Nanobody edits at a surface of bacterial 5-hydroxyisourate hydrolase

An isoleucine on a strand of bacterial 5-hydroxyisourate hydrolase, the target, offers a hydrophobic foothold between two acidic loops. All structures and outcomes described here are computed, and none is an experimental observation.

Target sequence: MTRLSTHVLDQRNGKPAAGVLVTLTRVGDPEPIARLRTNADGRLDAPLLEEGEGGTYQLEFEVKDYFEASGVSSPFLDRVPVQVTLAATESYHVPLLITPWSYSVYRGS

Starting nanobody sequence: QLQLVESGGGLVQAGGSMRLSCAASRNIHYLRMGWHRQAPGKQRELVAKIGSSRITYADSVKGRFTISRDNTKNTVYLQMNSLKVEDTAVYYCAAGANSANWFYWGQGTQVTVSS

Computed backbone of the complex, before any changes:
């Protein structure tokens, strides 16, 4: 069983990024299979994928909408796609660090 | 868009059996699938779910209901045995990646259990 979670941190303002829309798709299938917003801690109230199958998935983060909703201009980054290959029966935590101009992604724990 | 269509509902006497089917419009092997039900005046509740390998049942149906899937037919089943009047509800098939997002839903099929 494969599990996928994320955490979004706003490096411009030094705080969790609340209200970021995150969409999950399976590569090869354009229809979304999950869509959640980050909570006040920049986390999701449920994992994006739980009890799932291994394979290649894409997370898509609505970064521009987040910054602009908080009054910050975001003229460069728009939506941030993160494509990951998940092994069967593993748990993945994939934090995203964002500014209007840059992002960093990694596998956490 | 993924479409889910339930069938197999109807009227059955208490103690009887019924099998529900949920046909998906495309390959669903990587999705969690679930059966939910909603009795009149009550909130929709999870009855059974099947992921890649794990199956979970609500306590009220454990031992009586069996969820299964046939990925070659893009179909999920709910075998309901030893039916009770309390099982009367509209049964919905659902699919999604997580328990907070049952992202796709069927229209539902009525199951009525008479005494």
């Amino acid at each position: 069983m494969t599990r996928l979670s994320t955490h979004v941190l706003d490096q411009r303002n030094g705080k969790p990024a609340a209200g970021v829309l995150v969409t999950l798709t399976r590569v090869g299938d354009p229809e979304p299979i999950a869509r959640l917003r980050t909570n006040a801690d920049g986390r999701l109230d449920a994992p994006l994928l739980e009890e799932g199958e291994g394979g290649t998935y894409q997370l898509e983060f609505e970064v521009k909408d987040y910054f602009e909703a908080s009054g910050v201009s975001s003229p460069f980054l728009d939506r941030v796609p993160v494509q990951v290959t998940l092994a069967a029966t593993e748990s993945y935590h994939v934090p995203l660090l964002i500014t209007p101009w840059s992002y960093s992604v990694y596998r956490g724990s | 868009q993924l479409q889910l269509v339930e069938s197999g509902g109807g009227l059955v006497q208490a103690g009887g059996s019924m099998r529900l089917s949920c046909a998906a419009s495309r390959n669903i092997h990587y999705l969690r699938m679930g059966w939910h039900r909603q009795a009149p005046g009550k909130q929709r509740e999870l009855v059974a779910k099947i992921g890649s390998s794990r199956i979970t049942y609500a306590d009220s149906v454990k031992g009586r209901f069996t969820i299964s899937r046939d990925n070659t037919k893009n179909t999920v089943y709910l075998q309901m045995n030893s039916l009770k009047v309390e099982d009367t509800a509209v049964y919905y098939c659902a699919a999604g990646a997580n328990s907070a997002n049952w992202f796709y839903w069927g229209q539902g099929t009525q199951v009525t259990v008479s005494s």

Residues are numbered sequentially along each chain, not by an antibody scheme. In the starting model, binder Tyr30, Leu31, Ala97 and Phe103 gather around that isoleucine, target Ile33. Binder Arg26 pairs with Asp29 and Glu31 in one target loop, while all three CDRs meet the other, which carries Glu50, Glu51 and Glu53. Each variant is compared with its parent, the best design up to that point.

1. Arg32Leu, in CDR1, is predicted to be strongly advantageous. The arginine forms a salt bridge with target Glu51, whereas leucine only grazes target Glu50. Elsewhere, binder Lys49 gains a salt bridge to Glu50 and binder Arg54 settles against Glu51, although binder Ser52 and Asn98 lose some packing. The smaller, neutral side chain may let neighbouring basic residues engage the acidic loop more favorably. This variant becomes the parent.

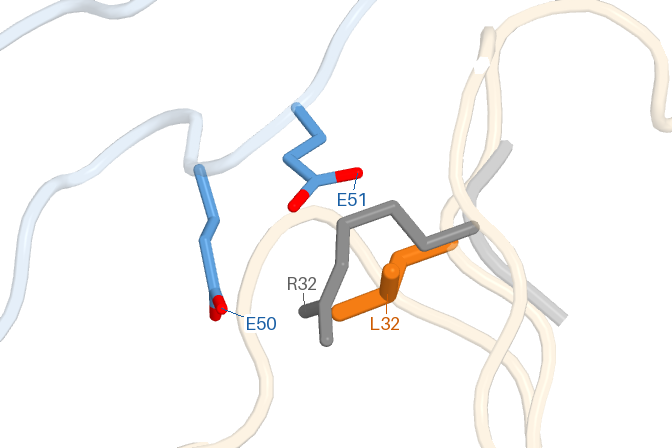
Arg32Leu beside target Glu50 and Glu51, with the old side chain in gray, the new one in orange and target residues in blue. Each close-up shows one of several predicted models, with close polar atoms joined by dashes; the discussion ignores those that don't recur across predictions.

2. In CDR2, Arg54Ser is predicted to be tolerated, with little net change. Arginine's packing and salt bridge with target Glu51 give way to hydrogen bonds from the new serine and from binder Ser53. Neutral polar groups appear able to stand in for the charge pair. The parent is retained.

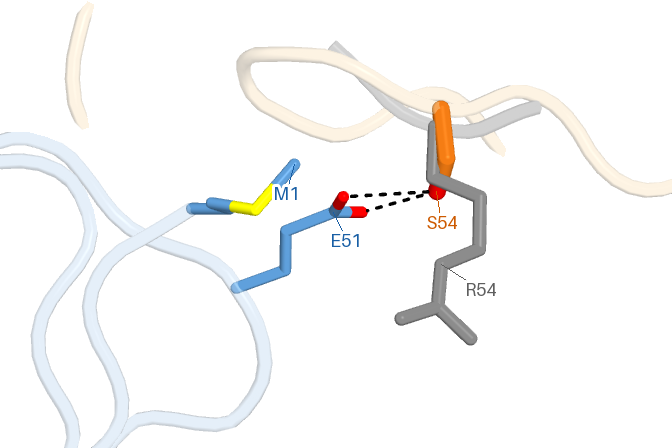
Arg54Ser with target Met1 and Glu51.

3. The CDR3 edit Asn98Ser is predicted to be tolerated, leaving the design about level. Asparagine hydrogen-bonds to the target backbone at Pro47 and Leu48. Serine keeps only the Pro47 bond but rests against target Glu50, and binder Lys49 switches its salt bridge to target Glu51. These exchanges seem to cancel, and the edit is not kept.

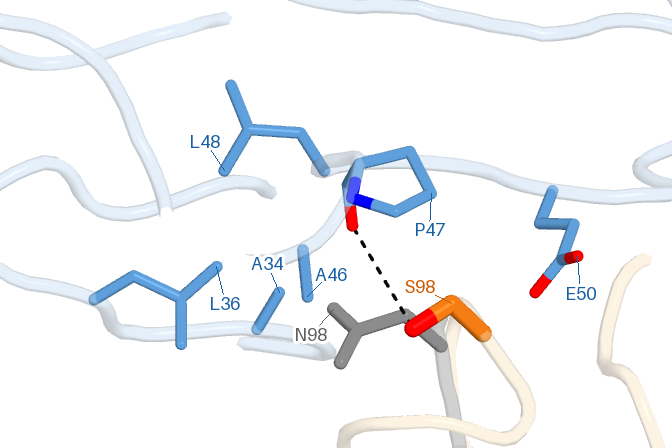
Asn98Ser near target Pro47, Leu48 and Glu50.

4. Phe103Leu, also in CDR3, is predicted to be advantageous. The phenyl ring lies across target Pro32, Ile33, Ala34 and Arg35, and leucine covers just the first three. A smaller hydrophobic group may sit more comfortably against this strand, but the contacts alone do not explain the gain. The edit is carried forward.

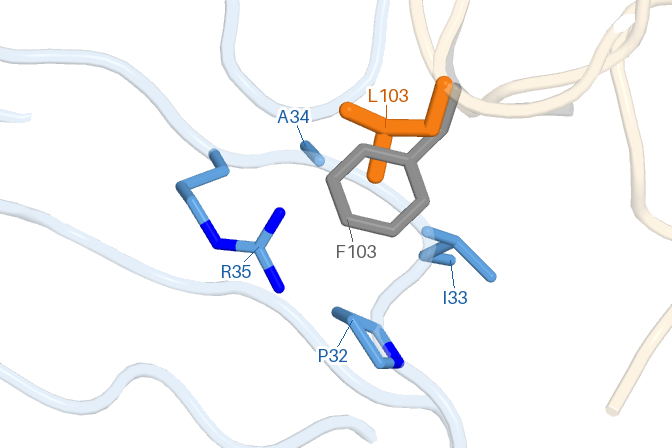
Phe103Leu with target Pro32, Ile33, Ala34 and Arg35.

5. Met33Val + Ser99Asn + Asn101Gln, one edit in CDR1 and two in CDR3, is predicted to be advantageous. Binder position 33 has no persistent target contact with either side chain. Asn99 preserves serine's hydrogen bonds to target Glu50, packs against it and adds a bond to target Glu51. Gln101, one methylene longer than asparagine, keeps the bond to the backbone of target Arg35 and the contact with target Leu36, and now also lies against Arg35. No single edit can be credited, and all three enter the parent.

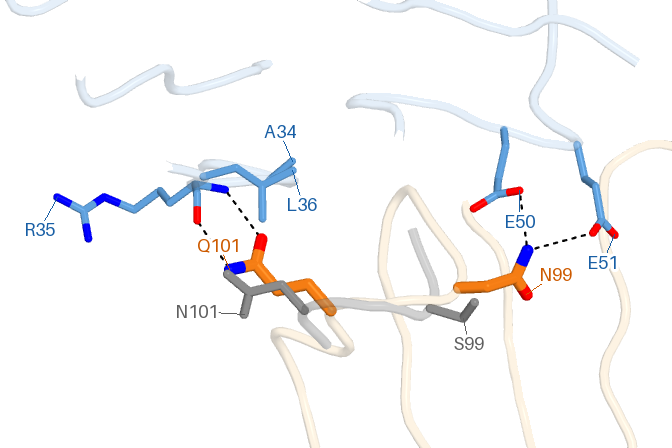
Ser99Asn and Asn101Gln with target Arg35, Leu36, Glu50 and Glu51.

6. A charge reversal in CDR2, Arg54Glu, is predicted to be tolerated, with no clear effect. In this parent the arginine leans on target Met1. Glutamate does so too and also touches target Glu51, bringing two negative charges close. The added packing may offset the repulsion. The parent stays as it is.

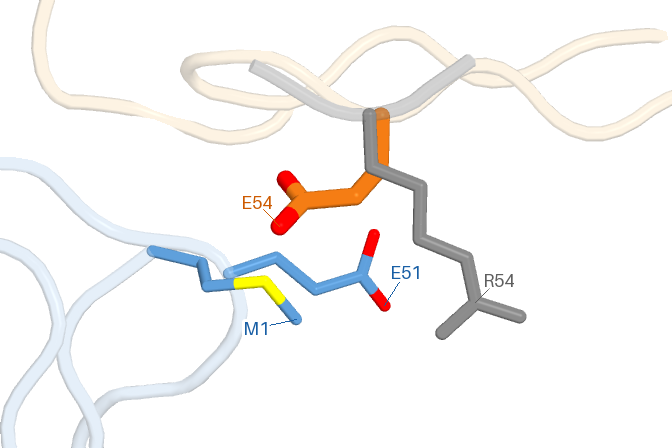
Arg54Glu beside target Met1 and Glu51.

7. Ala100Gly, in CDR3, is predicted to be damaging. Alanine merely brushes target Ala46, and glycine has equally faint contact with target Ala46 and Glu50, so direct interactions explain little. Glycine's extra backbone freedom may make the bound loop shape more costly to adopt. Alanine is kept.

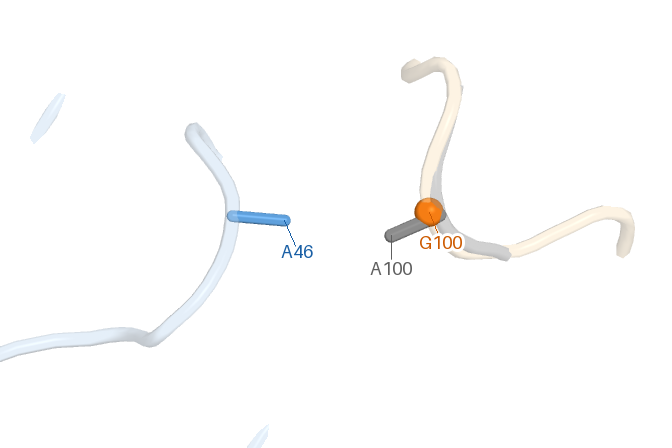
Ala100Gly next to target Ala46.

8. For Gln101Leu, in CDR3, the predicted effect is severely damaging. Leucine still meets target Leu36 but lacks the amide that bonds to the backbone of target Arg35, and it no longer packs there. Binder Asn98 and Asn99 also lose contacts with target Glu50, which suggests that glutamine helps position the surrounding loop. The edit is dropped.

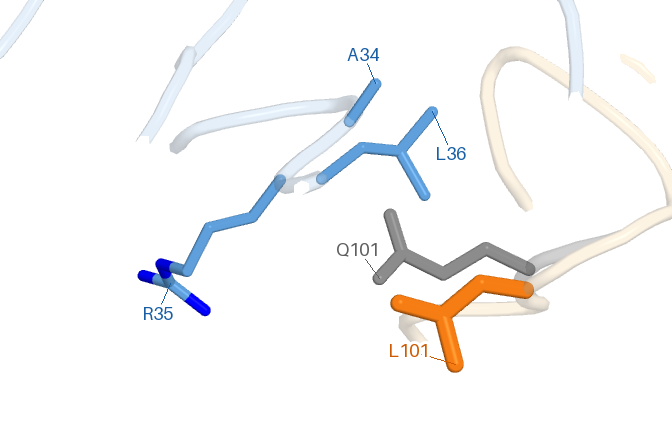
Gln101Leu with target Ala34, Arg35 and Leu36.

9. Together, the CDR3 edits Asn99Gly + Gln101Trp + Leu103Met are predicted to be severely damaging. Gly99 keeps only its backbone bond to target Glu50, and Trp101 touches target Leu36 without bonding to target Arg35. Met103 spreads over the target from Pro32 to Arg35, more widely than leucine. Lost hydrogen bonds plausibly outweigh that coverage, though the individual effects cannot be separated. None of the edits is kept.

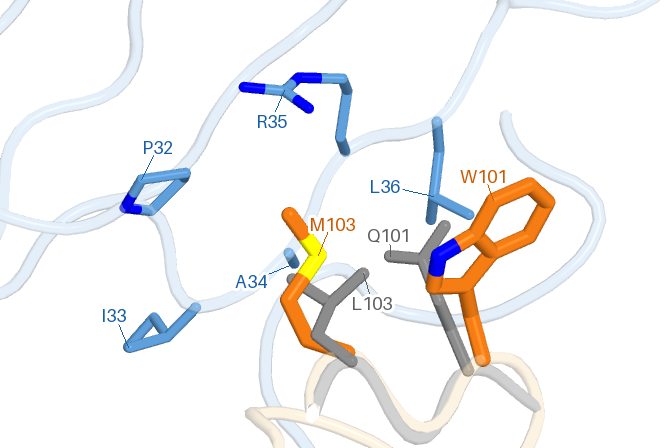
Gln101Trp and Leu103Met along target residues Pro32 to Leu36.

10. Ala97Arg, in CDR3, is predicted to be severely damaging. Alanine makes main-chain hydrogen bonds with target Ile33 and Glu50 and nestles against target Ile33 and Leu49, bridging strand and loop. The variant cannot be placed reliably, so its contacts are unknown. Arginine is probably too large for this spot, despite the acidic residues nearby. Alanine remains.

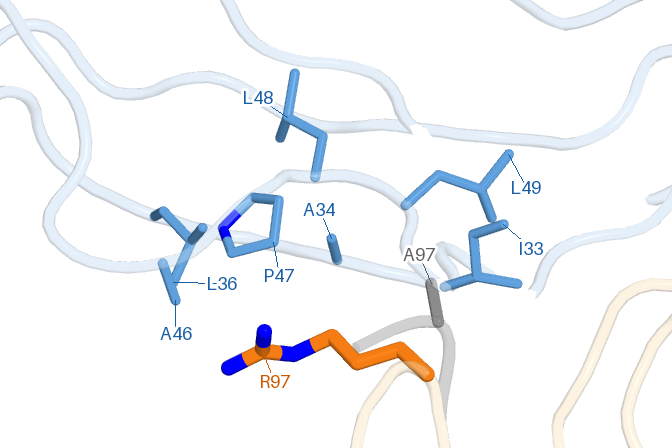
The site of Ala97Arg, with target residues including Ile33, Leu48 and Leu49.

11. In CDR3, Gln101Asp is predicted to be damaging. Aspartate retains a hydrogen bond to the backbone of target Arg35 and contact with target Leu36. However, it loses the packing against Arg35, and binder Asn98 and Asn99 no longer rest on target Glu50. The bond alone thus seems insufficient, and shorter reach or negative charge near an acidic surface may contribute. The parent is unchanged.

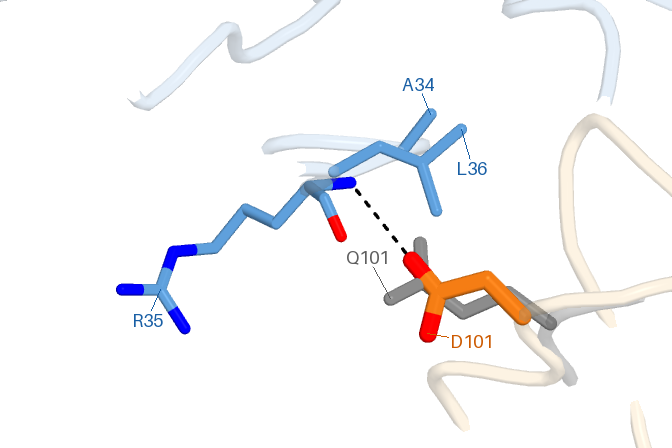
Gln101Asp beside target Ala34, Arg35 and Leu36.

12. Ser53Arg + Arg54Ser + Asn99Ser, spanning CDR2 and CDR3, is predicted to be tolerated, roughly matching the parent. Arg53 takes over the contact with target Met1, and Ser54 hydrogen-bonds to target Glu51. Ser99 keeps its bonds to target Glu50 but not Glu51, and binder Ser52 loses its main-chain pairing with Glu51. The acidic loop apparently accepts more than one polar network. The edits are not adopted.

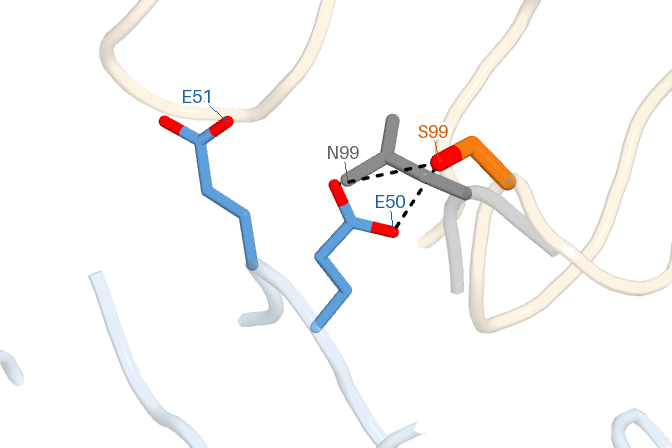
Asn99Ser with target Glu50 and Glu51.

13. At the end of CDR3, Tyr104Val is predicted to be severely damaging. Tyrosine hydrogen-bonds to the backbone of target Pro32, while the short, nonpolar valine makes no lasting target contact. The loss may reflect that bond, a role of the ring in supporting the loop, or both. Tyrosine is retained.

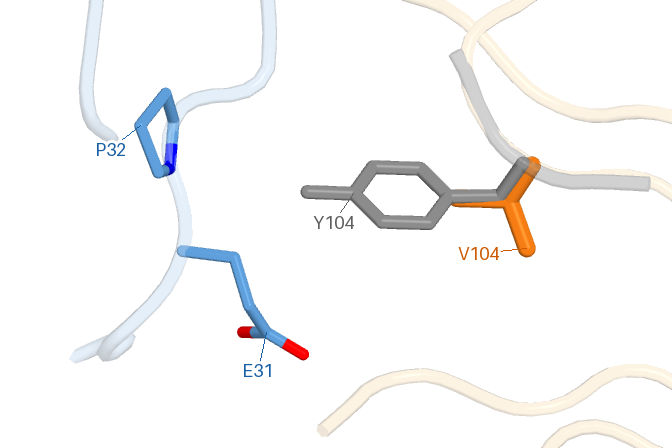
Tyr104Val near target Glu31 and Pro32.

14. The CDR3 edit Gly96Tyr is predicted to be severely damaging. Glycine only skims target Ile33, and the variant yields no dependable bound arrangement. A bulky ring may crowd the neighbouring binder Ala97 off the strand, or the loop may need backbone angles that favor glycine. The edit is discarded.

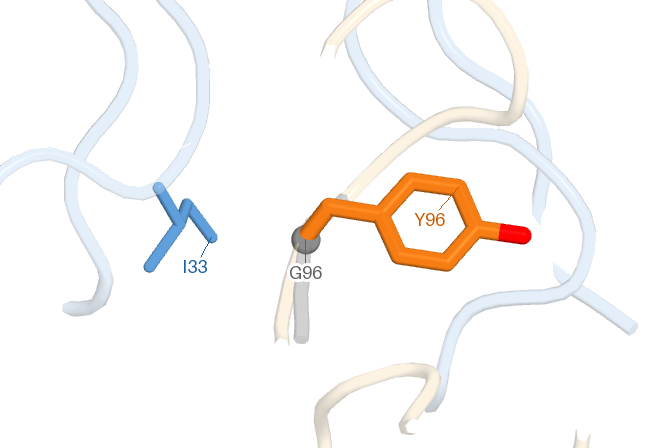
The site of Gly96Tyr beside target Ile33.

15. Gln101Tyr, in CDR3, is predicted to be damaging. The ring contacts target Leu36 and reaches target Ala46, but gives up both the hydrogen bond and the packing at target Arg35. Binder Asn98 also loses its bond to target Leu48. The wider contact may explain why tyrosine costs less than leucine here. Glutamine stays.

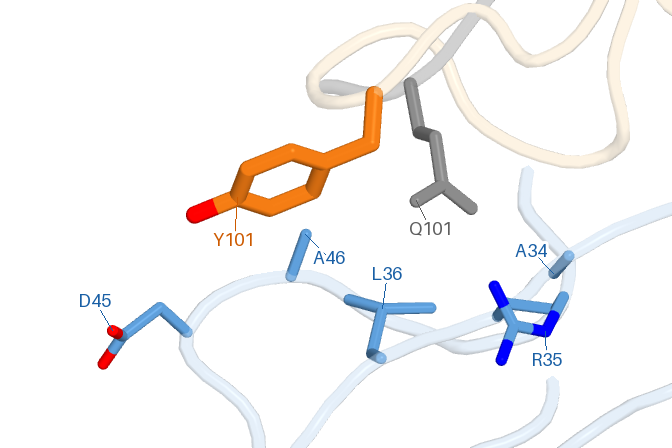
Gln101Tyr with target Arg35, Leu36 and Ala46.

16. With one edit in each CDR, Arg26Asn + Arg54Tyr + Gln101Tyr is predicted to be severely damaging. Binder Asn26 makes no stable contact, forfeiting arginine's salt bridges to target Asp29 and Glu31. Tyr54 lies against target Met1 and Glu51, and Tyr101 behaves as it does alone. The drop exceeds that of variant 15. Because position 54 accepts other residues, the lost salt bridges are the likelier additional cause, although no variant isolates them. The parent is kept.

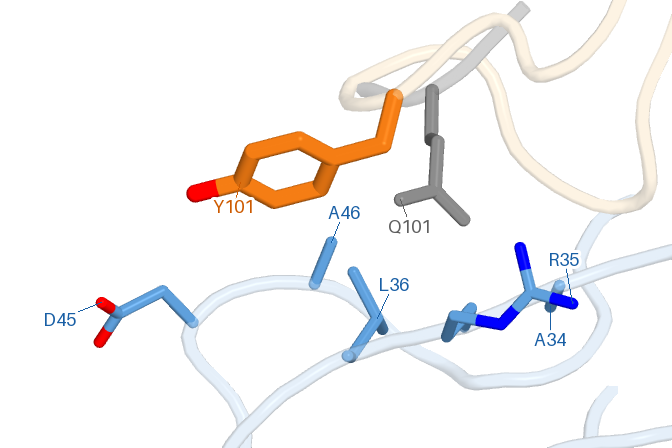
Gln101Tyr in the combined variant, near target Arg35, Leu36 and Ala46.

The best design overall is variant 5, which carries Arg32Leu + Met33Val + Ser99Asn + Asn101Gln + Phe103Leu. It is predicted to be far better than the starting nanobody, and its interface is modelled with confidence.

Final sequence: QLQLVESGGGLVQAGGSMRLSCAASRNIHYLLVGWHRQAPGKQRELVAKIGSSRITYADSVKGRFTISRDNTKNTVYLQMNSLKVEDTAVYYCAAGANNAQWLYWGQGTQVTVSS

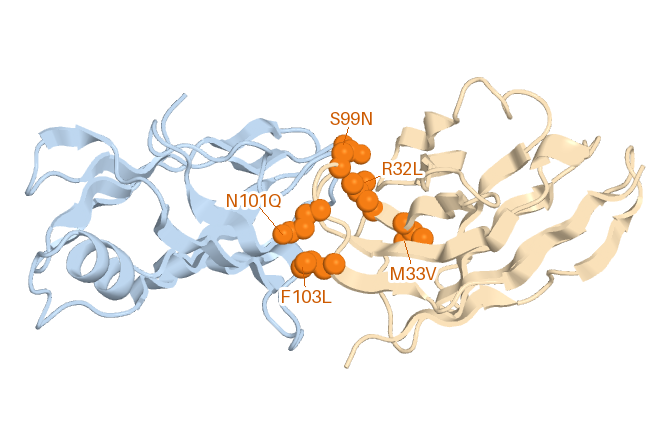
The final complex, with the target in pale blue, the binder in pale orange and side chains that differ from the start as orange spheres.

The predictions favor a binder whose CDR3 fits closely between the target's Ile33 strand and its Glu50 loop and hydrogen-bonds to the target backbone. On the binder, this means small residues at Gly96 and Ala97, alanine over glycine at 100, leucine over phenylalanine at 103, and a tyrosine at 104 that reaches target Pro32. Position 101 does best with glutamine, whose long, neutral side chain both bonds to target Arg35 and packs along it.

Charge appears to matter only in particular places. The predictions favor leucine over arginine at binder position 32, despite the acidic loop nearby, and less directly support keeping binder Arg26 opposite target Asp29 and Glu31. Binder position 54 accepts a positive, neutral or negative side chain, and serine is tolerated at 98 and, alongside CDR2 edits, at 99. The binder changes predicted to be worth avoiding are bulk at 96 or 97, glycine at 100, a hydrophobic, aromatic or acidic residue at 101, and a short nonpolar residue at 104.